Researcher: The target is a type II toxin-antitoxin system RelE/ParE family toxin from Alphaproteobacteria.

Target sequence: MSRAVLAPIAERDLLQIVRWIAQDNPAVAMAFRDALNDIATSIGNHPEIGVVKSCLASPSTRFLTIKGFPYVVVYTTDKTPPLIVRVIHGARDFPEVLRDL

Starting minibinder: SNLSKKEIKKIADKKADILFVEWQEDKDKAFENGESKEVFEKIKQKYVKKAEDLKKFLEENGVSSKSAINFILFIEN

Computed backbone of the complex, before any changes:
């Protein structure tokens, strides 16, 4: 059983998002954290589940939306297990975040 | 009735959040239903238009926000 690993900056992304949501609704913040844990497992088991967006990032970088949340997991398949490099807001945090990938 | 630029930006960012989730839901439903590429393209154009309307709203209120532009970039690529 494989599970994608969160890079240190992605762990900080997660913490900031959880804090942001929890200000308004702690139960929704917990649901977000649980959803991300499930996604890490899904990526580990199926590294090609996310989509390639060649105009935004290299072909080894994939994007997977988080159902019910306006956030996107950004991960690379260059490593085994796959590495989650960022967790970002799909409508607010591009493309500055993507330049360093 | 007199909204600050900060309040307008907050409303617009919340609208972008909603559009992103609605776009996800429409795509998921179309996938589950086995819809054609034409239907997926129509879904994309629906949300591009909604994001363009949001961009226009921000411009009319003199508020700078990249949410609409970033959403369009994400769904078109």
């Amino acid at each position: 059983m494989s599970r994608a690993v969160l890079a240190p900056i992605a762990e900080r992304d997660l913490l900031q998002i959880v804090r942001w949501i929890a200000q308004d609704n702690p139960a929704v913040a917990m649901a977000f954290r649980d959803a991300l844990n499930d996604i890490a497992t899904s990526i580990g088991n199926h590294p090609e589940i996310g989509v390639v967006k060649s105009c935004l990032a290299s072909p080894s970088t994939r994007f997977l939306t988080i159902k019910g949340f306006p956030y996107v997991v950004v991960y690379t398949t260059d490593k085994t297990p796959p590495l989650i490099v960022r967790v970002i807001h799909g409508a607010r945090d591009f493309p500055e975040v993507l330049r360093d990938l | 009735s007199n909204l600050s630029k900060k309040e307008i930006k907050k409303i617009a960012d919340k609208k972008a959040d909603i559009l992103f989730v609605e776009w996800q839901e429409d795509k998921d439903k179309a996938f589950e239903n086995g819809e054609s590429k034409e239907v997926f393209e129509k879904i994309k154009q629906k949300y591009v238009k909604k994001a363009e309307d949001l961009k226009k709203f921000l411009e009319e209120n003199g508020v700078s926000s990249k949410s609409a532009i970033n959403f369009i970039l994400f769904i078109e690529n």

All the structures and binding outcomes we discuss are computed, and none is measured.

The first step makes two substitutions in the binder, N70F in helix 3 and N77W at the chain's end. What happens?

Modeller: The variant scores far below the starting design. Binder N70 originally rests against target A91 and F94 and hydrogen-bonds to the F94 backbone, while N77 lies against target C55 and L56. Large aromatic rings may not fit these sites, but the variant has no reliable pose in which to check.

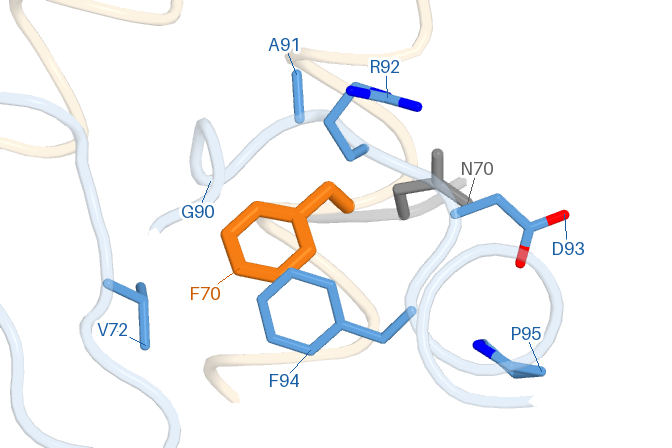
N70F is shown near target A91, R92, D93 and F94, with the old side chain gray, the new one orange and target residues blue. The close-ups each come from a single predicted structure, whose polar contacts are dashed; the text goes by what most predictions agree on, which may be fewer bonds.

Researcher: What about D17L in helix 1 with S67A in helix 3?

Modeller: That pair scores far below the start, and its placement is uncertain. Binder D17 touches target P70, hydrogen-bonds to H89 and forms a salt bridge with R92. Leucine's side chain can make neither polar interaction, which is a plausible cost. Binder S67 only grazes target A91 and R92, though its substitution may contribute.

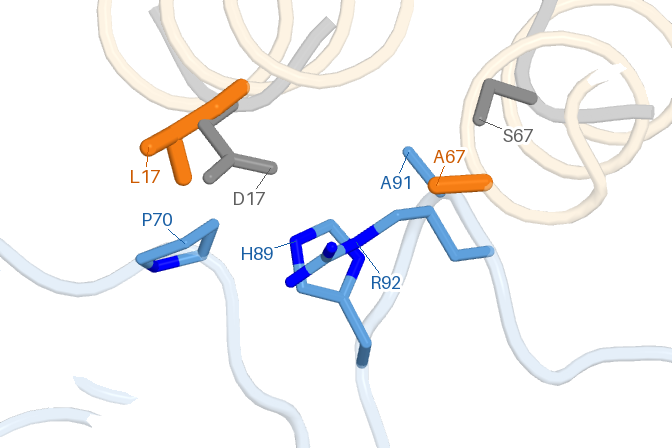
D17L and S67A are overlaid on the earlier pose beside target P70, H89, A91 and R92.

Researcher: And D13W in helix 1 with N77M?

Modeller: It scores below the start. Binder D13 sits against target R92, so tryptophan removes a negative charge beside a positive one, while methionine replaces the amide next to target C55 and L56. Either could matter, and the new contacts are unclear.

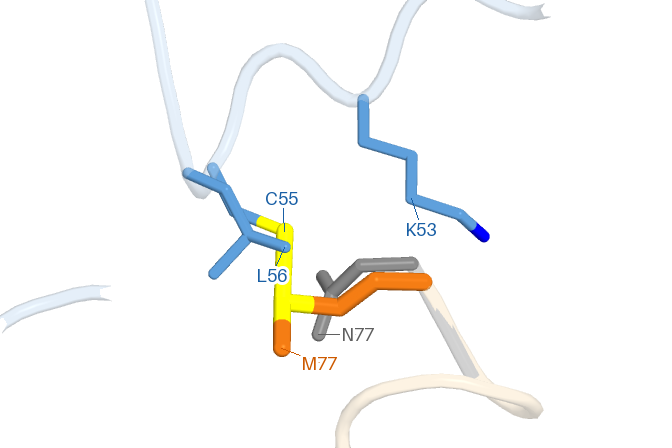
N77M appears with target K53, C55 and L56.

Researcher: How do N70V and N77A fare?

Modeller: Together they score far below the start, with no dependable pose. Small nonpolar replacements for these asparagines fare poorly, as the large ones do, so bulk alone is an unlikely explanation. An amide may matter at one or both positions.

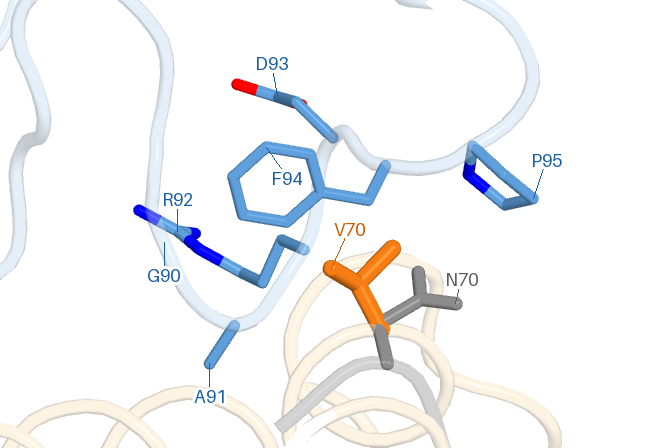
N70V is overlaid on the earlier pose near target A91, R92, D93 and F94.

Researcher: What do K66P and S67K do in helix 3?

Modeller: The result scores far below the start and cannot be placed with confidence. Binder K66 only brushes target A91 and E96, and S67 is similarly peripheral, so lost contacts explain little. Proline might disturb the helix, or the new lysine might be repelled by target R92.

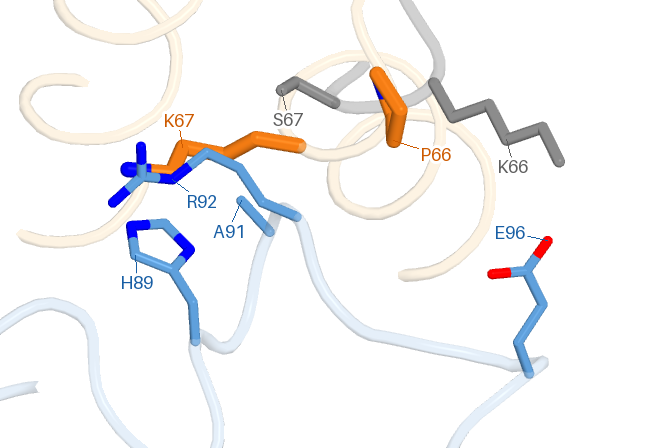
K66P and S67K are overlaid on the earlier pose with target H89, A91, R92 and E96.

Researcher: Suppose two phenylalanines become tyrosines, F20Y in helix 1 and F71Y in helix 3?

Modeller: That scores below the start. Binder F20 nestles among target T65, P70, V72 and G90, and F71 leans on target A91. Burying an added hydroxyl without a partner can be costly, but the variant's pose is too uncertain to show whether that happens.

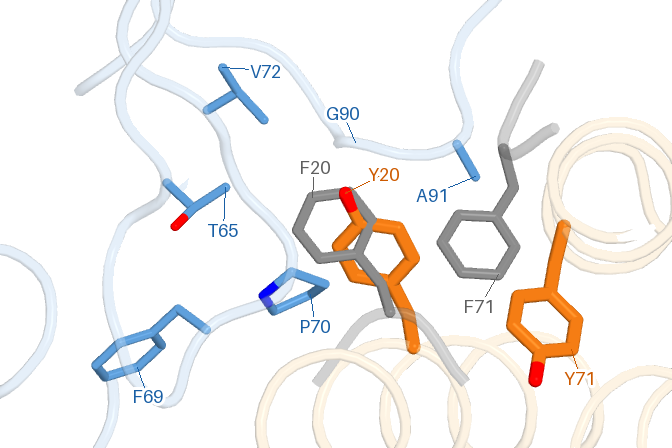
F20Y and F71Y are shown with target T65, P70, V72, G90 and A91.

Researcher: And F71E alone?

Modeller: It scores far below the start, with no trustworthy placement. Here the loss belongs to one substitution. Glutamate puts a charge where a nonpolar ring meets target A91, which suggests that the interface, or the binder's own fold, needs hydrophobic packing there.

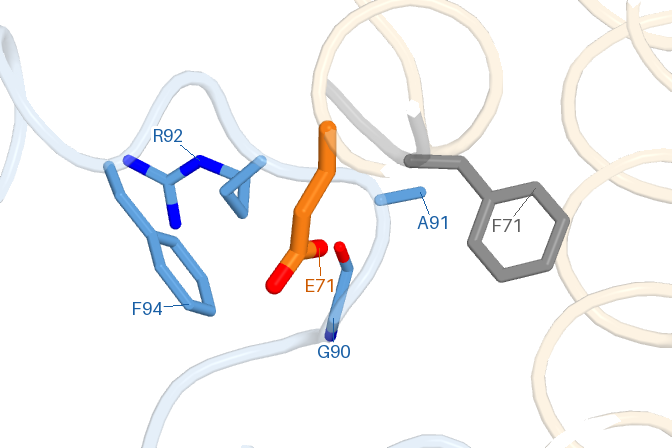
F71E appears beside target G90, A91, R92 and F94.

Researcher: What about F71L with F74M, both in helix 3?

Modeller: This variant scores below the start. Binder F74 contacts target K53, F63, T65, V72 and F94, and its backbone hydrogen-bonds to K53. Both replacements remain hydrophobic, so ring shape or size may count at one or both sites. Where the new side chains settle is unresolved.

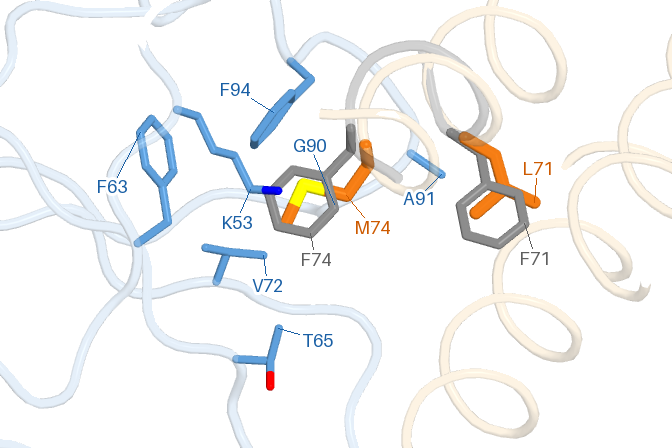
F71L and F74M are shown with target K53, F63, T65, V72, A91 and F94.

Researcher: How does D17L do when paired with N70R?

Modeller: It scores far below the start, which remains the best design so far. The carboxylate facing target H89 and R92 is gone, and the new arginine could bring positive charge close to R92. With no reliable pose and two substitutions, the cause stays open.

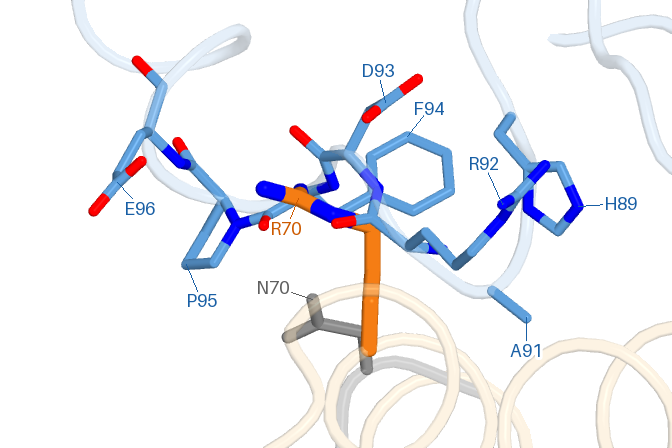
N70R is overlaid on the earlier pose near target A91, R92, D93 and F94.

Researcher: The next step makes K50I and A51G in helix 2. How does it compare?

Modeller: It scores above the start and becomes the best design so far, so both substitutions carry forward. Neither position keeps up a contact with the target before or after, and the contacts do not explain the gain.

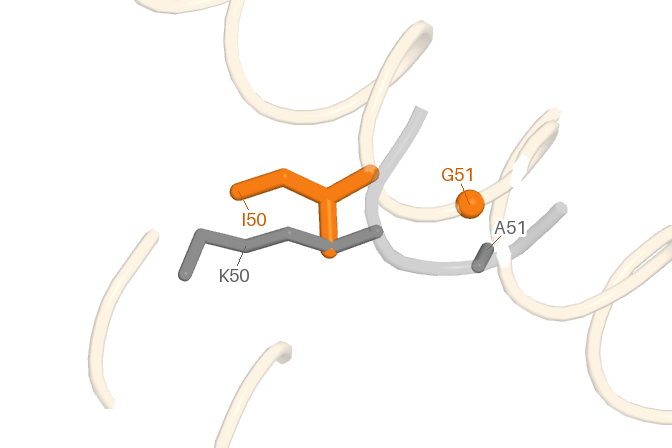
K50I and A51G are shown with no target residue near enough to draw.

Researcher: On that design, what does Q24R in helix 1 do?

Modeller: It scores below the best design so far and is dropped. Binder Q24 lies against target T65 and hydrogen-bonds to the backbone of I66, G68 and F69. Arginine instead bonds to the side chain and backbone of T65 and rests on K67. Binder N70 also shifts its packing from target R92 and D93 to F94. In this design, the exchange apparently costs more than it returns.

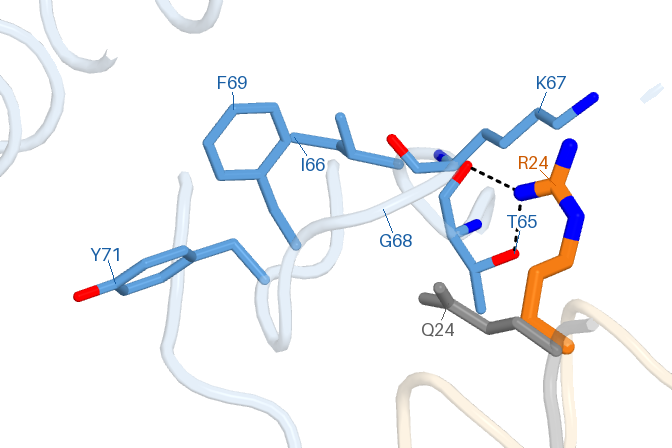
Q24R appears with target T65, I66, K67, G68 and F69.

Researcher: What about I50K, restoring the lysine, with L73F in helix 3?

Modeller: The pair scores above the best design so far, and both are kept. Binder L73 has no lasting target contact, whereas phenylalanine reaches target C55 and L56, although binder F74 loses touch with target F63 and T65. Covering that hydrophobic loop patch plausibly helps, but the effect cannot be separated from the reversion.

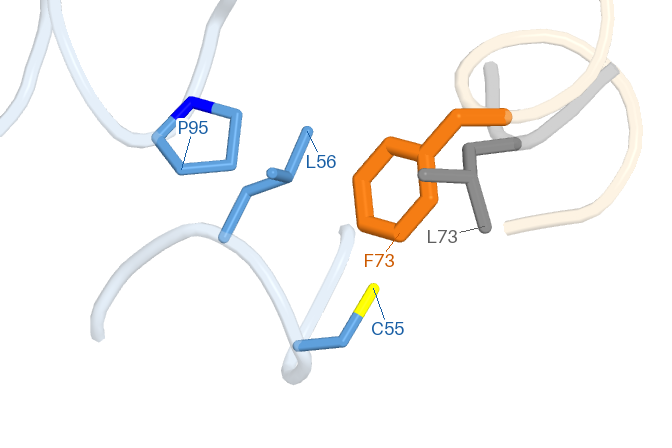
L73F is shown beside target C55, L56 and P95.

Researcher: And A16I in helix 1?

Modeller: That scores above the best design so far and carries forward. Alanine makes no consistent contact, and isoleucine just grazes target H89 and A91. It may fill space at the edge of the interface or steady the binder, but such light contact is a thin explanation.

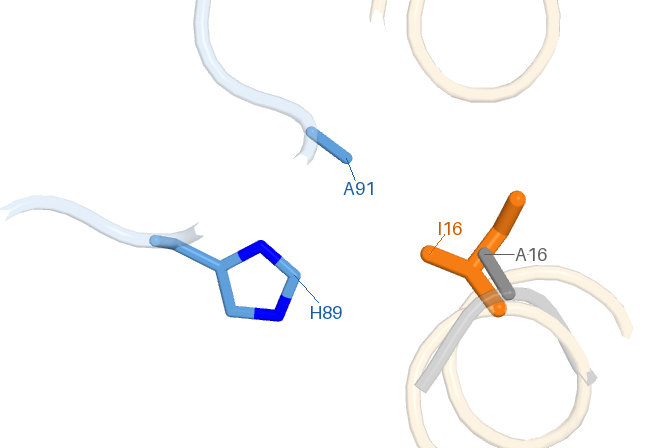
A16I appears near target H89 and A91.

Researcher: What comes of F20W with Q24A?

Modeller: They score about level with the best design so far and are not adopted. Tryptophan keeps the contacts with target T65, P70, V72 and G90. Alanine still touches T65 but gives up glutamine's hydrogen bonds to the target backbone. New contacts may compensate: binder I16 settles on target A91, binder V21 meets target P70, and binder K27 hydrogen-bonds to target T65.

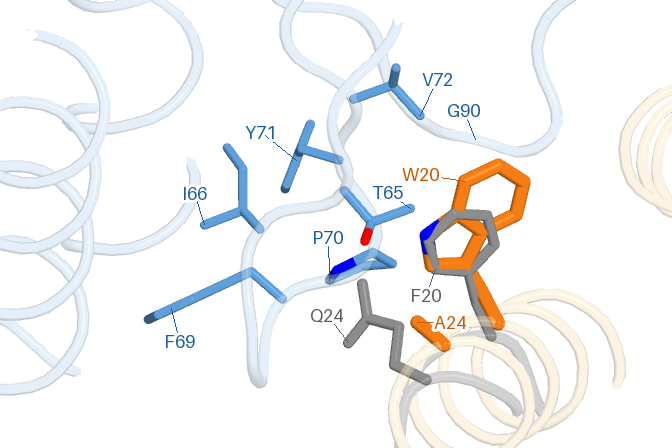
F20W and Q24A are shown with target T65, I66, F69, P70, V72 and G90.

Researcher: How about D17N with F20Y?

Modeller: This one scores far below the best design so far. Like the aspartate in that design, asparagine touches target P70 and hydrogen-bonds to H89, but it carries no charge. Tyrosine keeps target T65, P70 and G90 while losing V72. The missing charge or the added hydroxyl could be responsible, as neither is tested alone.

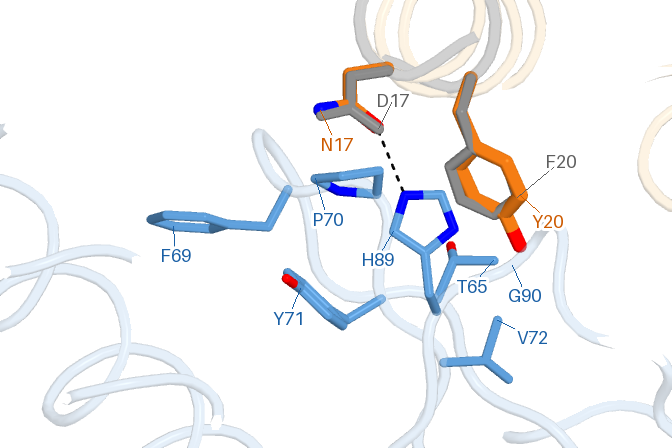
D17N and F20Y appear with target T65, P70, V72, H89 and G90.

Researcher: What does V21A do in helix 1?

Modeller: On its own, it scores far below the best design so far. Binder V21 sits against target G68 and F69, and alanine no longer holds any contact. Binder Q24 also loses its packing against target T65. Binder D28 gains a salt bridge to target K67 and binder F74 regains target T65, but these apparently cannot replace valine's fit against the loop.

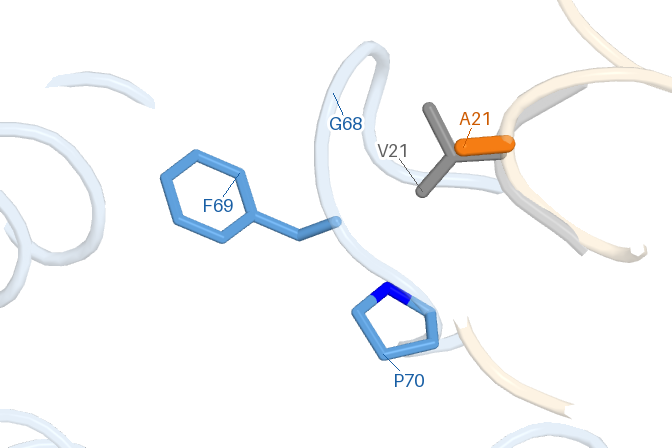
V21A is shown beside target G68, F69 and P70.

Researcher: And N70F with F74V?

Modeller: The combination scores far below the best design so far, and no clear pose emerges. By now binder N70 hydrogen-bonds to the backbone of target A91 and touches A91, R92 and D93, while binder F74 lies against target K53, V72 and F94. Phenylalanine lacks the amide at 70 and valine has much less reach at 74, so both are plausible costs.

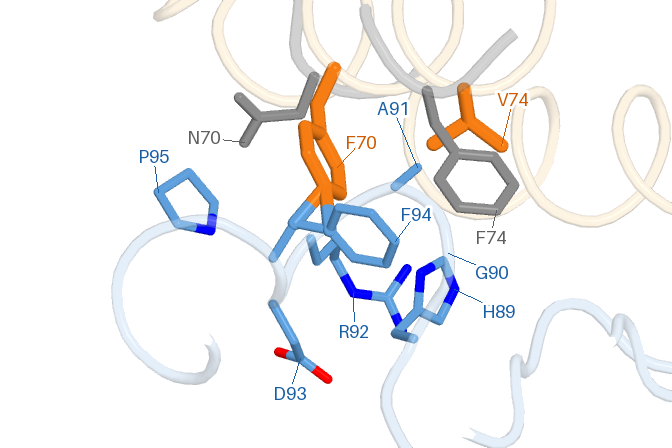
N70F and F74V appear with target A91, R92, D93 and F94.

Researcher: What happens with Q24R plus I69A in helix 3?

Modeller: It scores above the best design so far, and both substitutions stay. Binder R24 again trades the bonds to target I66, G68 and F69 for bonds to T65 and contact with K67, and binder F74 regains target T65. Position 69 has no stable target contact with either side chain. Since Q24R makes the same contacts when it loses ground alone, its effect may depend on the intervening substitutions, or I69A may supply the gain.

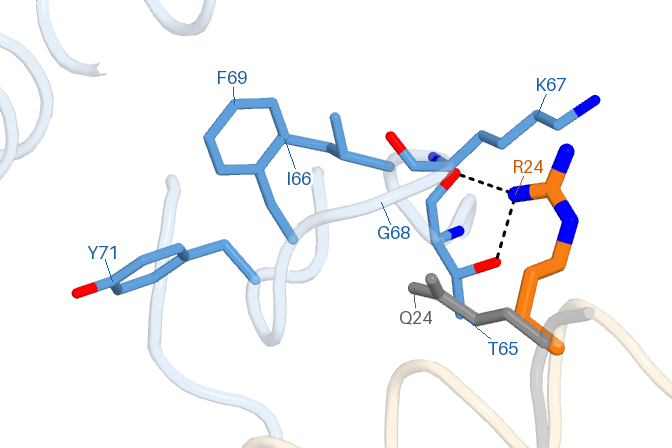
Q24R is shown with target T65, I66, K67, G68 and F69.

Researcher: Which design is best overall?

Modeller: That one, which scores far above the start and has a confidently predicted interface. It carries A16I, Q24R, A51G, I69A and L73F.

Final sequence: SNLSKKEIKKIADKKIDILFVEWREDKDKAFENGESKEVFEKIKQKYVKKGEDLKKFLEENGVSSKSAANFIFFIEN

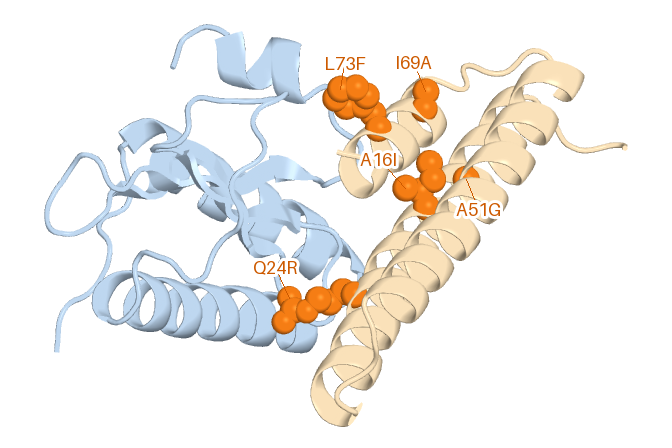
The whole final complex has the target in pale blue and the binder in pale orange, with side chains that differ from the start as orange spheres.

Researcher: What does this target want from a binder?

Modeller: The predictions favor hydrophobic packing from helices 1 and 3, supported by specific polar contacts. On helix 1, that means aspartate at 17 facing target H89, phenylalanine at 20 against target T65, P70, V72 and G90, and valine at 21 against target G68 and F69. Tryptophan at 20 is tolerated alongside Q24A. Position 24 can hydrogen-bond around target T65 as glutamine or arginine, with arginine favored only in the final combination. Isoleucine is preferred to alanine at 16.

On helix 3, they favor asparagine at 70 beside target A91 to D93, and phenylalanines at 71, 73 and 74. Binder F73 covers target C55 and L56, with the terminal N77 also touching C55, and binder F74 meets target K53, T65, V72 and F94.

The clearest things to avoid are glutamate at 71 and alanine at 21. Variants that replace D17, N70, F74 or N77, put tyrosine at 20, or combine K66P with S67K also score below their parents, although that evidence comes only from paired substitutions.